A nanobody against a PK_C domain-containing protein from Hymenolepididae

The surface this nanobody covers takes in the face of a helix, a nearby loop and the strand that ends the target chain. The target is a PK_C domain-containing protein from Hymenolepididae, and the sequence may be just one domain of it.

Target sequence: SVVSVVTAGPCCPVIAITRHPQVARHLRAYRGLFPFVYTGEKLESWSEDMDMRINAAVTAARRAGIVHPQNNVIIVTGSIAGSGNTNTMQVFQVS

Starting nanobody: EVQLVESGGGVVQPGGSLRLSCVASRITSLIVLMAWYRQTPGNQRDWLATIGLFGGTEYADSVKGRFTVSRDNAKNTVYLQMNSLRPEDTALYYCRDEIFGYWGQGTLVTVSS

Numbering runs sequentially along each chain, without an antibody scheme, and every substitution is in the binder. Each effect rests on how a prediction rates the modelled interface, so structures and outcomes alike are computed rather than measured. The starting nanobody is our first working design.

Trial 1 makes S29W in CDR1 and L53V in CDR2. Ser29 packs against target Gln93 and Val94 and hydrogen-bonds to the Gln93 backbone, while Leu53 touches target Phe92 and bonds through its backbone to target Asp51. In the prediction, the change seems to hurt. No reliable pose emerges, though tryptophan may be too bulky so near the strand.

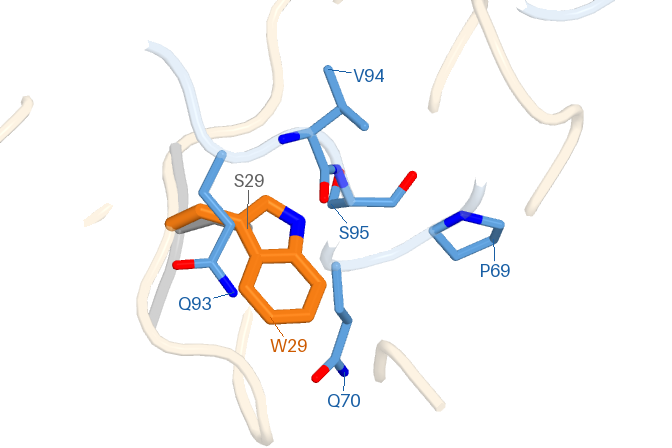
S29W overlaid on the earlier pose near target Gln93, Val94 and Ser95, with the old side chain gray, the new one orange and target residues blue. Dashes in these pictures mark polar contacts in a single prediction; the text goes by what most predictions agree on, which may be fewer bonds.

Trial 2 pairs S29G, removing that serine's hydroxyl, with F54L in CDR2. Phe54 lies against target Trp46, Ser47, Met50, Asp51, Ile54 and Phe92, with a backbone hydrogen bond to Asp51. Computed against the working design, the pair is negative for binding. The model cannot place it confidently, and the contacts offer no clear explanation.

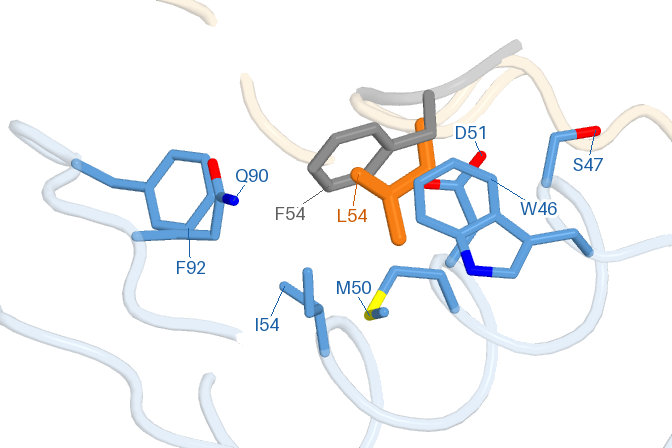
F54L overlaid on the earlier pose beside target Trp46, Met50 and Phe92.

Trial 3 combines T57P, at a CDR2 residue that grazes target Glu48, with F100V in CDR3. Phe100 rests on target Arg62, His68, Pro69, Val94 and Ser95. The pair is predicted to reduce affinity. The pose is uncertain, but valine probably cannot span what the ring covers, and proline may strain CDR2.

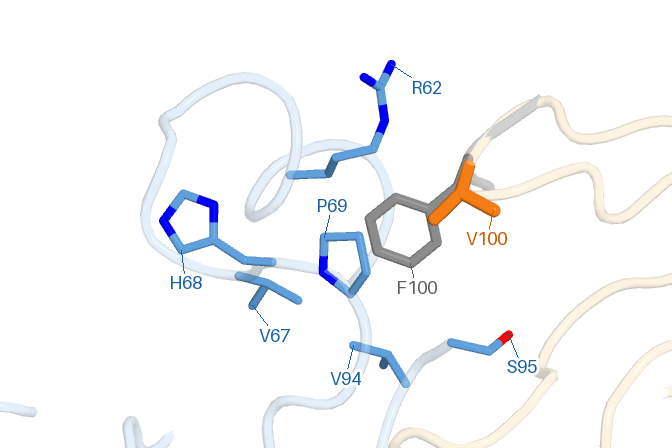
F100V overlaid on the earlier pose near target Arg62, His68 and Pro69.

Trial 4 makes G55W and D97N. The Gly55 backbone in CDR2 hydrogen-bonds to target Asp51, and Asp97 in CDR3 bonds to target Ser95. The variant shows reduced predicted binding. With no dependable pose, I can only suggest that tryptophan distorts a turn suited to glycine.

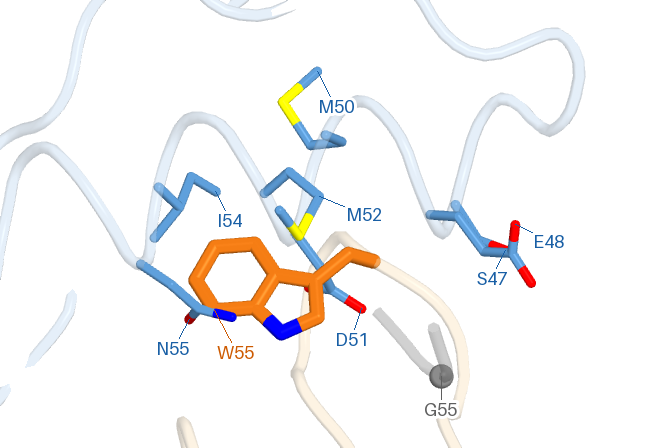
G55W overlaid on the earlier pose near target Glu48 and Asp51.

Trial 5 brings T28Q and I99Q. Thr28 in CDR1 only brushes target Gln93, whereas Ile99 in CDR3 packs against target Val58 and bonds through its backbone to target Arg62. Predicted affinity goes down. The placement is unresolved, although a polar amide would plausibly make a poorer partner for Val58.

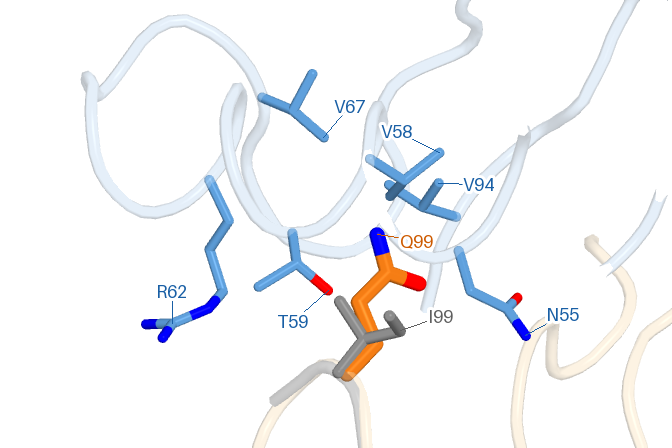
I99Q overlaid on the earlier pose near target Val58 and Arg62.

Trial 6 tries S29R, at the serine bonded to the target strand, and F54G, at the ring beside target Trp46 and Met50. The substitutions seem to hurt modelled binding. No convincing complex forms. Glycine would leave that hydrophobic patch bare, and arginine may crowd the strand.

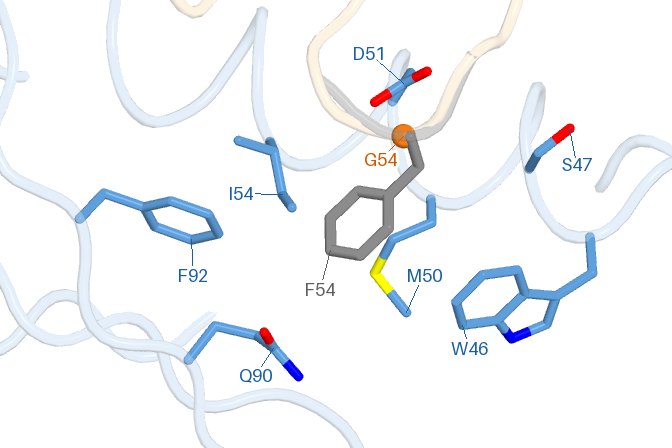
F54G overlaid on the earlier pose beside target Trp46, Met50 and Phe92.

Trial 7 joins G52A, at a CDR2 glycine in marginal contact with target Asp51, to F100V, at the ring on target Arg62 and Pro69. The computed outcome is negative for binding, again without a trustworthy pose. Two setbacks now share F100V, which casts suspicion on it without isolating it.

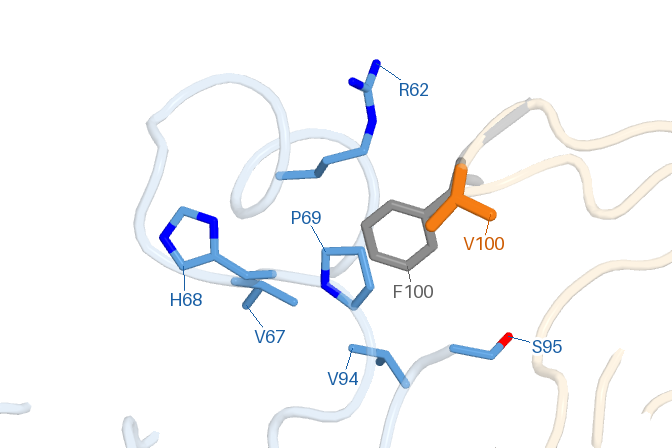
F100V overlaid on the earlier pose near target Arg62, Val67 and Pro69.

Trial 8 makes L53V and F54P, at neighbours that both touch target Phe92 and hydrogen-bond through their backbones to target Asp51. The prediction classes this as affinity-reducing and leaves the pose in doubt. Proline has no backbone NH to offer a carboxylate, which is a likely cost.

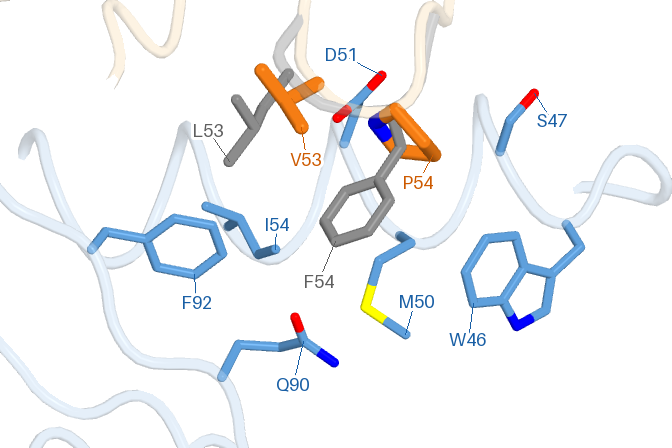
F54P and L53V overlaid on the earlier pose near target Asp51 and Phe92.

Trial 9 pairs S29G with F100W, changing the serine on target Gln93 and Val94 and the ring that stretches from target Arg62 to Ser95. The variant shows improved predicted binding and becomes the working design. Trp100 packs against target Arg62, Val67, His68 and Pro69, adding Val67 while leaving Val94 and Ser95. The backbones of binder Gly29 and Leu30 now hydrogen-bond to Ser95, and binder Thr28 bonds to target Asn72, although binder Leu53 loses target Phe92. Probably the indole covers the loop better while glycine lets CDR1 settle closer, but their shares cannot be separated.

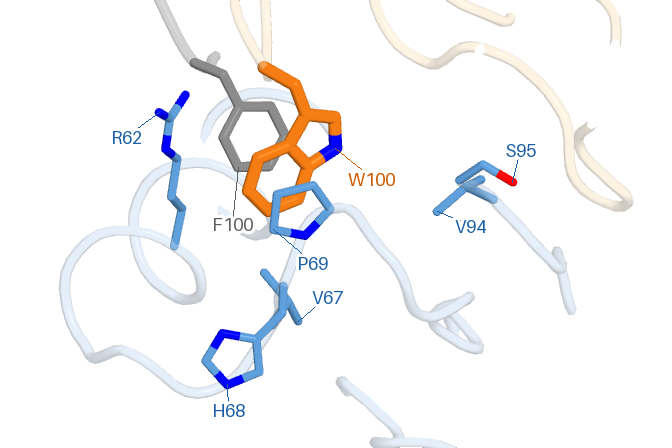
F100W with target Arg62, Val67, His68 and Pro69.

Trial 10 makes L33T and F54L. Leu33 in CDR1 leans on target Asn55, and Phe54 still lies among target Trp46, Met50 and Phe92. Predicted affinity goes up, and both are carried forward. Thr33 hydrogen-bonds to Asn55, plausibly a better match for an amide than leucine. Leu54 keeps most of the ring's contacts, trading target Ile54 for packing on target Asp51, and binder Leu53 regains Phe92. The working design now contains both substitutions from trial 2, so their effect evidently depends on the surrounding sequence.

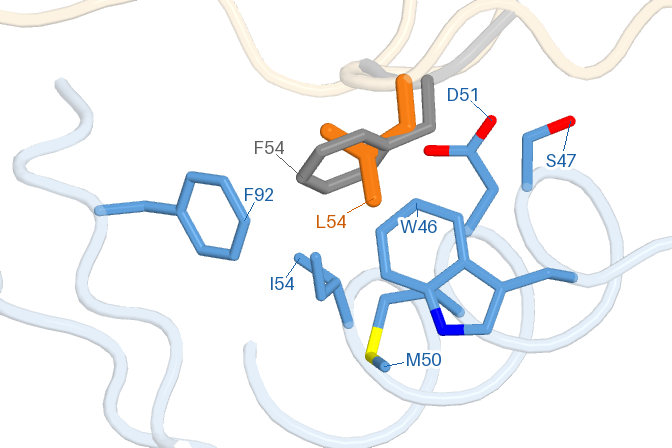
F54L with target Trp46, Met50, Asp51 and Phe92.

Trial 11 tries G29D and G56V. Both glycines make backbone hydrogen bonds, Gly29 to target Ser95 and Gly56, in CDR2, to target Asp51. The change seems to hurt predicted binding badly. There is no credible pose. Aspartate may disturb the close approach of CDR1, and valine offers nothing polar to Asp51.

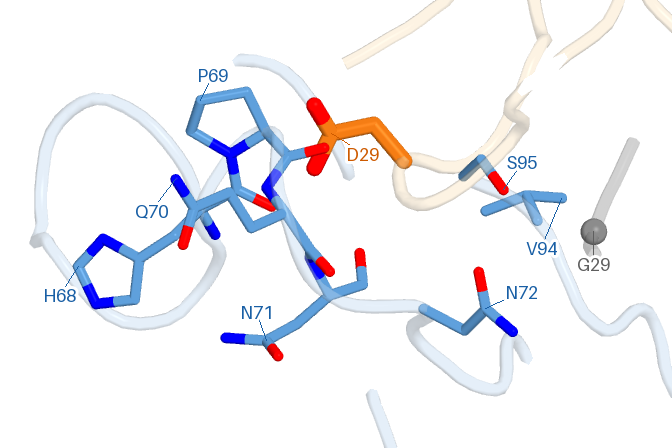
G29D overlaid on the earlier pose near target Asn72, Val94 and Ser95.

Trial 12 makes G52S and G56A, where the first glycine skims target Asp51 and the second bonds to it. Computed against the working design, this is strongly negative for binding. The complex is poorly defined, and the contacts do not explain why such small additions cost so much.

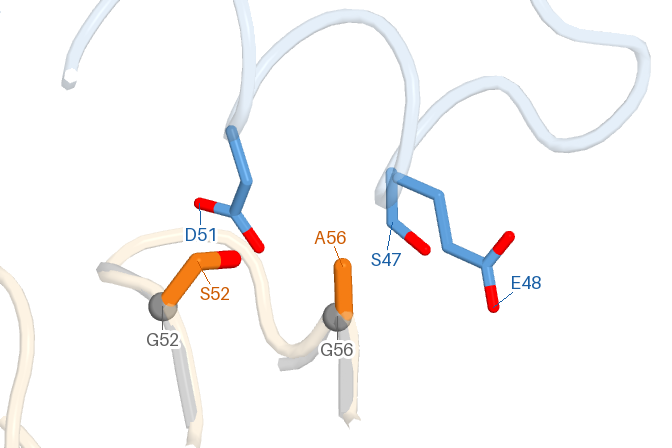
G56A and G52S overlaid on the earlier pose near target Ser47, Glu48 and Asp51.

Trial 13 combines L53K and G56N. Both original residues bond through their backbones to target Asp51, and Leu53 also touches target Phe92. The pair is predicted to reduce affinity sharply, with no secure pose. Lysine might look attractive near an aspartate, but this side chain faces Phe92 and probably needs to stay hydrophobic.

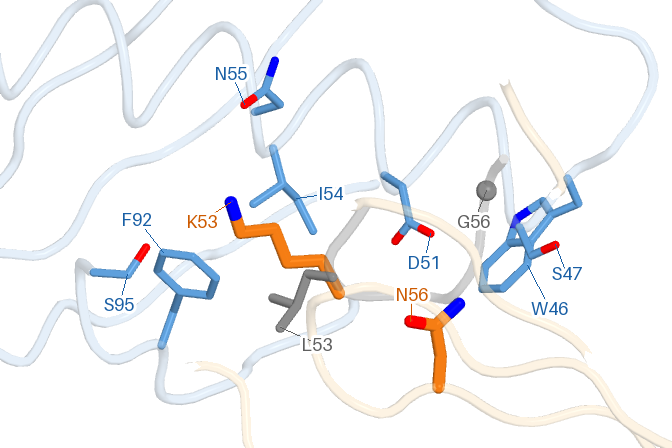
L53K and G56N with target Asp51, Ile54 and Phe92.

Trial 14 makes G29T and G52I, at the glycine bonded to target Ser95 and the one just reaching target Asp51. The variant shows greatly reduced predicted binding and cannot be placed with confidence. Both new side chains branch close to the backbone, which these loops may accommodate poorly.

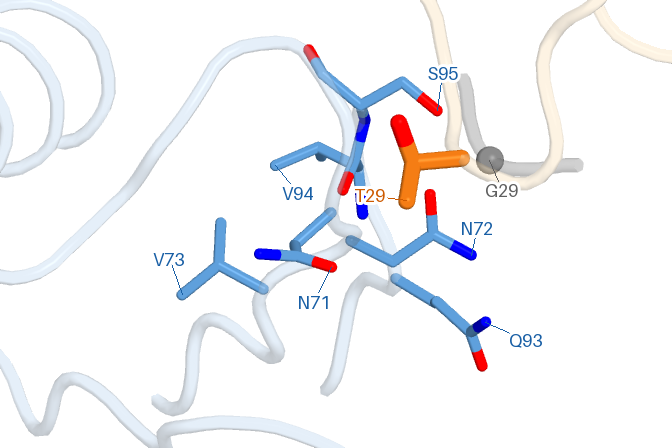
G29T overlaid on the earlier pose near target Gln93, Val94 and Ser95.

Trial 15 pairs I27T with W100Y. Ile27 in CDR1 packs against target Ser95, and Trp100 covers target Arg62, Val67, His68 and Pro69. Predicted affinity falls steeply. The pose is unreliable, but both replacements are smaller and more polar, so lost packing is a reasonable guess.

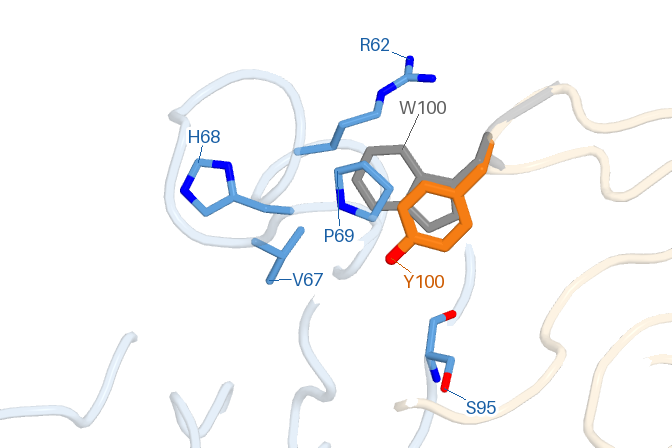
W100Y overlaid on the earlier pose near target Arg62, Val67, His68 and Pro69.

Trial 16 makes G56H, at the glycine bonded to target Asp51, and I99L, at the isoleucine on target Val58 and Arg62. The substitutions seem to hurt modelled binding severely, and no firm pose results. Histidine may fit badly against the helix, though even the conservative leucine cannot be cleared.

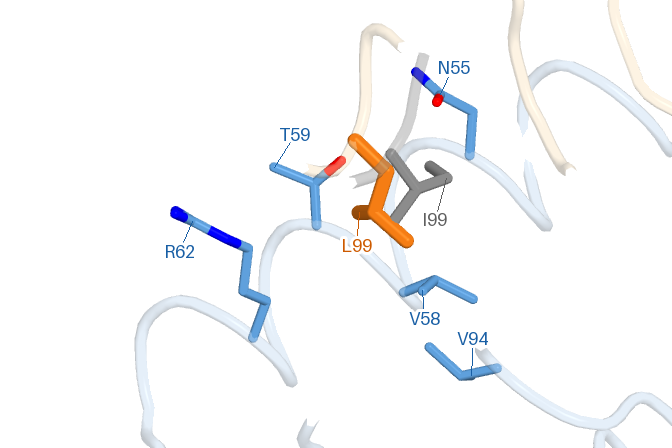
I99L with target Val58, Thr59 and Arg62.

Trial 17 makes G52F and G56T, returning to the glycines that respectively graze and hydrogen-bond to target Asp51. The computed outcome is positive for binding, and this becomes the working design. Phe52 packs against target Asp51, Met52 and Asn55. Thr56 keeps the backbone bond, adds a side-chain hydrogen bond to Asp51, and packs against it and target Glu48.

Threonine's hydroxyl may be what distinguishes it from the similarly shaped valine, while the phenyl ring may cover helix surface that alanine, serine and isoleucine cannot. Every earlier substitution at these positions had a different partner, so the gain belongs to the pair.

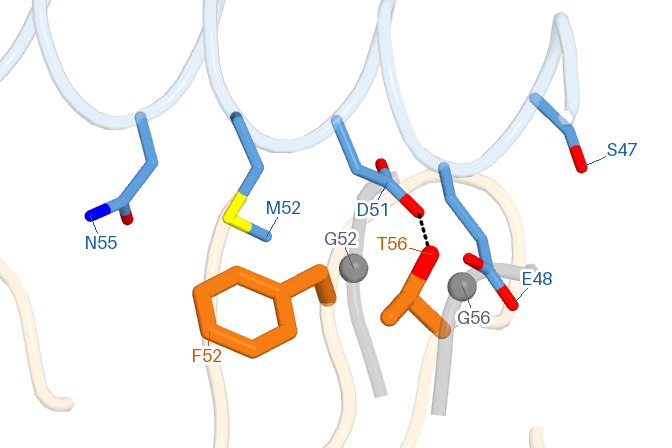
G56T and G52F with target Glu48, Asp51, Met52 and Asn55.

Trial 18 tries G29R, at the glycine on target Ser95, and W100L, at the indole on target Arg62 and the adjoining loop. The prediction marks this as strongly affinity-reducing and gives no believable pose. Arginine probably crowds the strand, while leucine would cover much less of the loop.

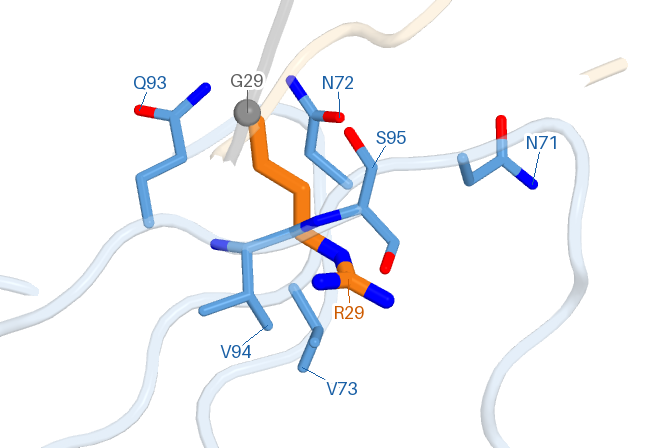
G29R overlaid on the earlier pose near target Asn72, Gln93 and Ser95.

Trial 19 combines I27T, at the isoleucine touching target Ser95, with L54R. Leu54 packs against target Trp46, Met50, Asp51 and Phe92, with its backbone bonded to Asp51. The variant shows much weaker predicted binding, and its pose is uncertain. Arginine would put a charge in a largely hydrophobic patch, but I27T also featured in an earlier setback and may share the blame.

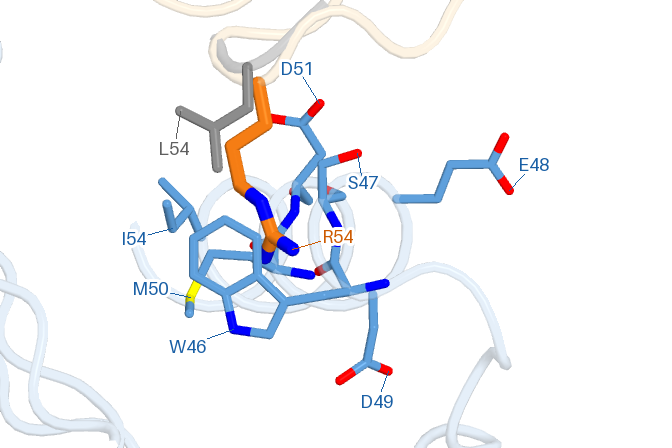
L54R overlaid on the earlier pose near target Trp46, Met50 and Asp51.

The best design overall comes from trial 17 and carries S29G, L33T, G52F, F54L, G56T and F100W. It is predicted to bind far better than the start, with a confidently modelled interface.

Final nanobody: EVQLVESGGGVVQPGGSLRLSCVASRITGLIVTMAWYRQTPGNQRDWLATIFLLGTTEYADSVKGRFTVSRDNAKNTVYLQMNSLRPEDTALYYCRDEIWGYWGQGTLVTVSS

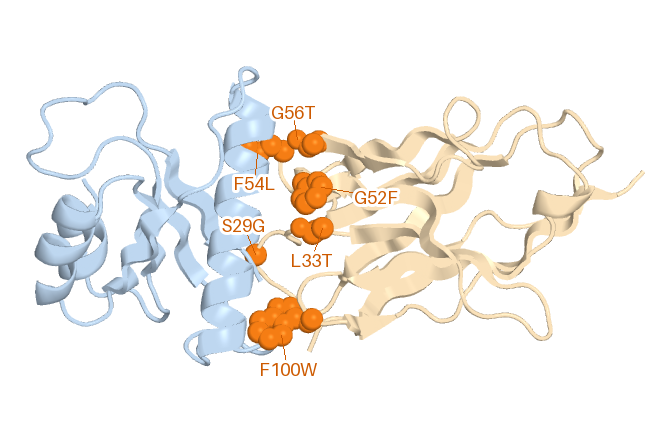
The whole final complex, with the target pale blue, the binder pale orange and side chains that differ from the start as orange spheres.

On the helix, the predictions favor a CDR2 that surrounds target Asp51 with backbone hydrogen bonds from binder positions 53 to 56. They favor phenylalanine at 52 together with threonine at 56, glycine retained at 55, and leucines at 53 and 54 for the hydrophobic patch around target Trp46, Met50 and Phe92. Threonine at binder position 33 supplies a polar partner for target Asn55.

Along the strand, they favor a close CDR1 approach, with isoleucine at 27, threonine at 28 for target Asn72, and glycine at 29, leaving the backbone at 29 and 30 to bond with the end of the target chain. In CDR3, they favor isoleucine at 99 against target Val58 and tryptophan at 100 across target Arg62, Val67, His68 and Pro69.

The choices to avoid are anything larger than serine at binder position 29, valine or lysine at 53, glycine, proline or arginine at 54, and a smaller side chain in place of the tryptophan at 100. Because every substitution came with a partner, these are preferences inferred from pairs, and the same substitution can fare differently as the rest of the binder changes.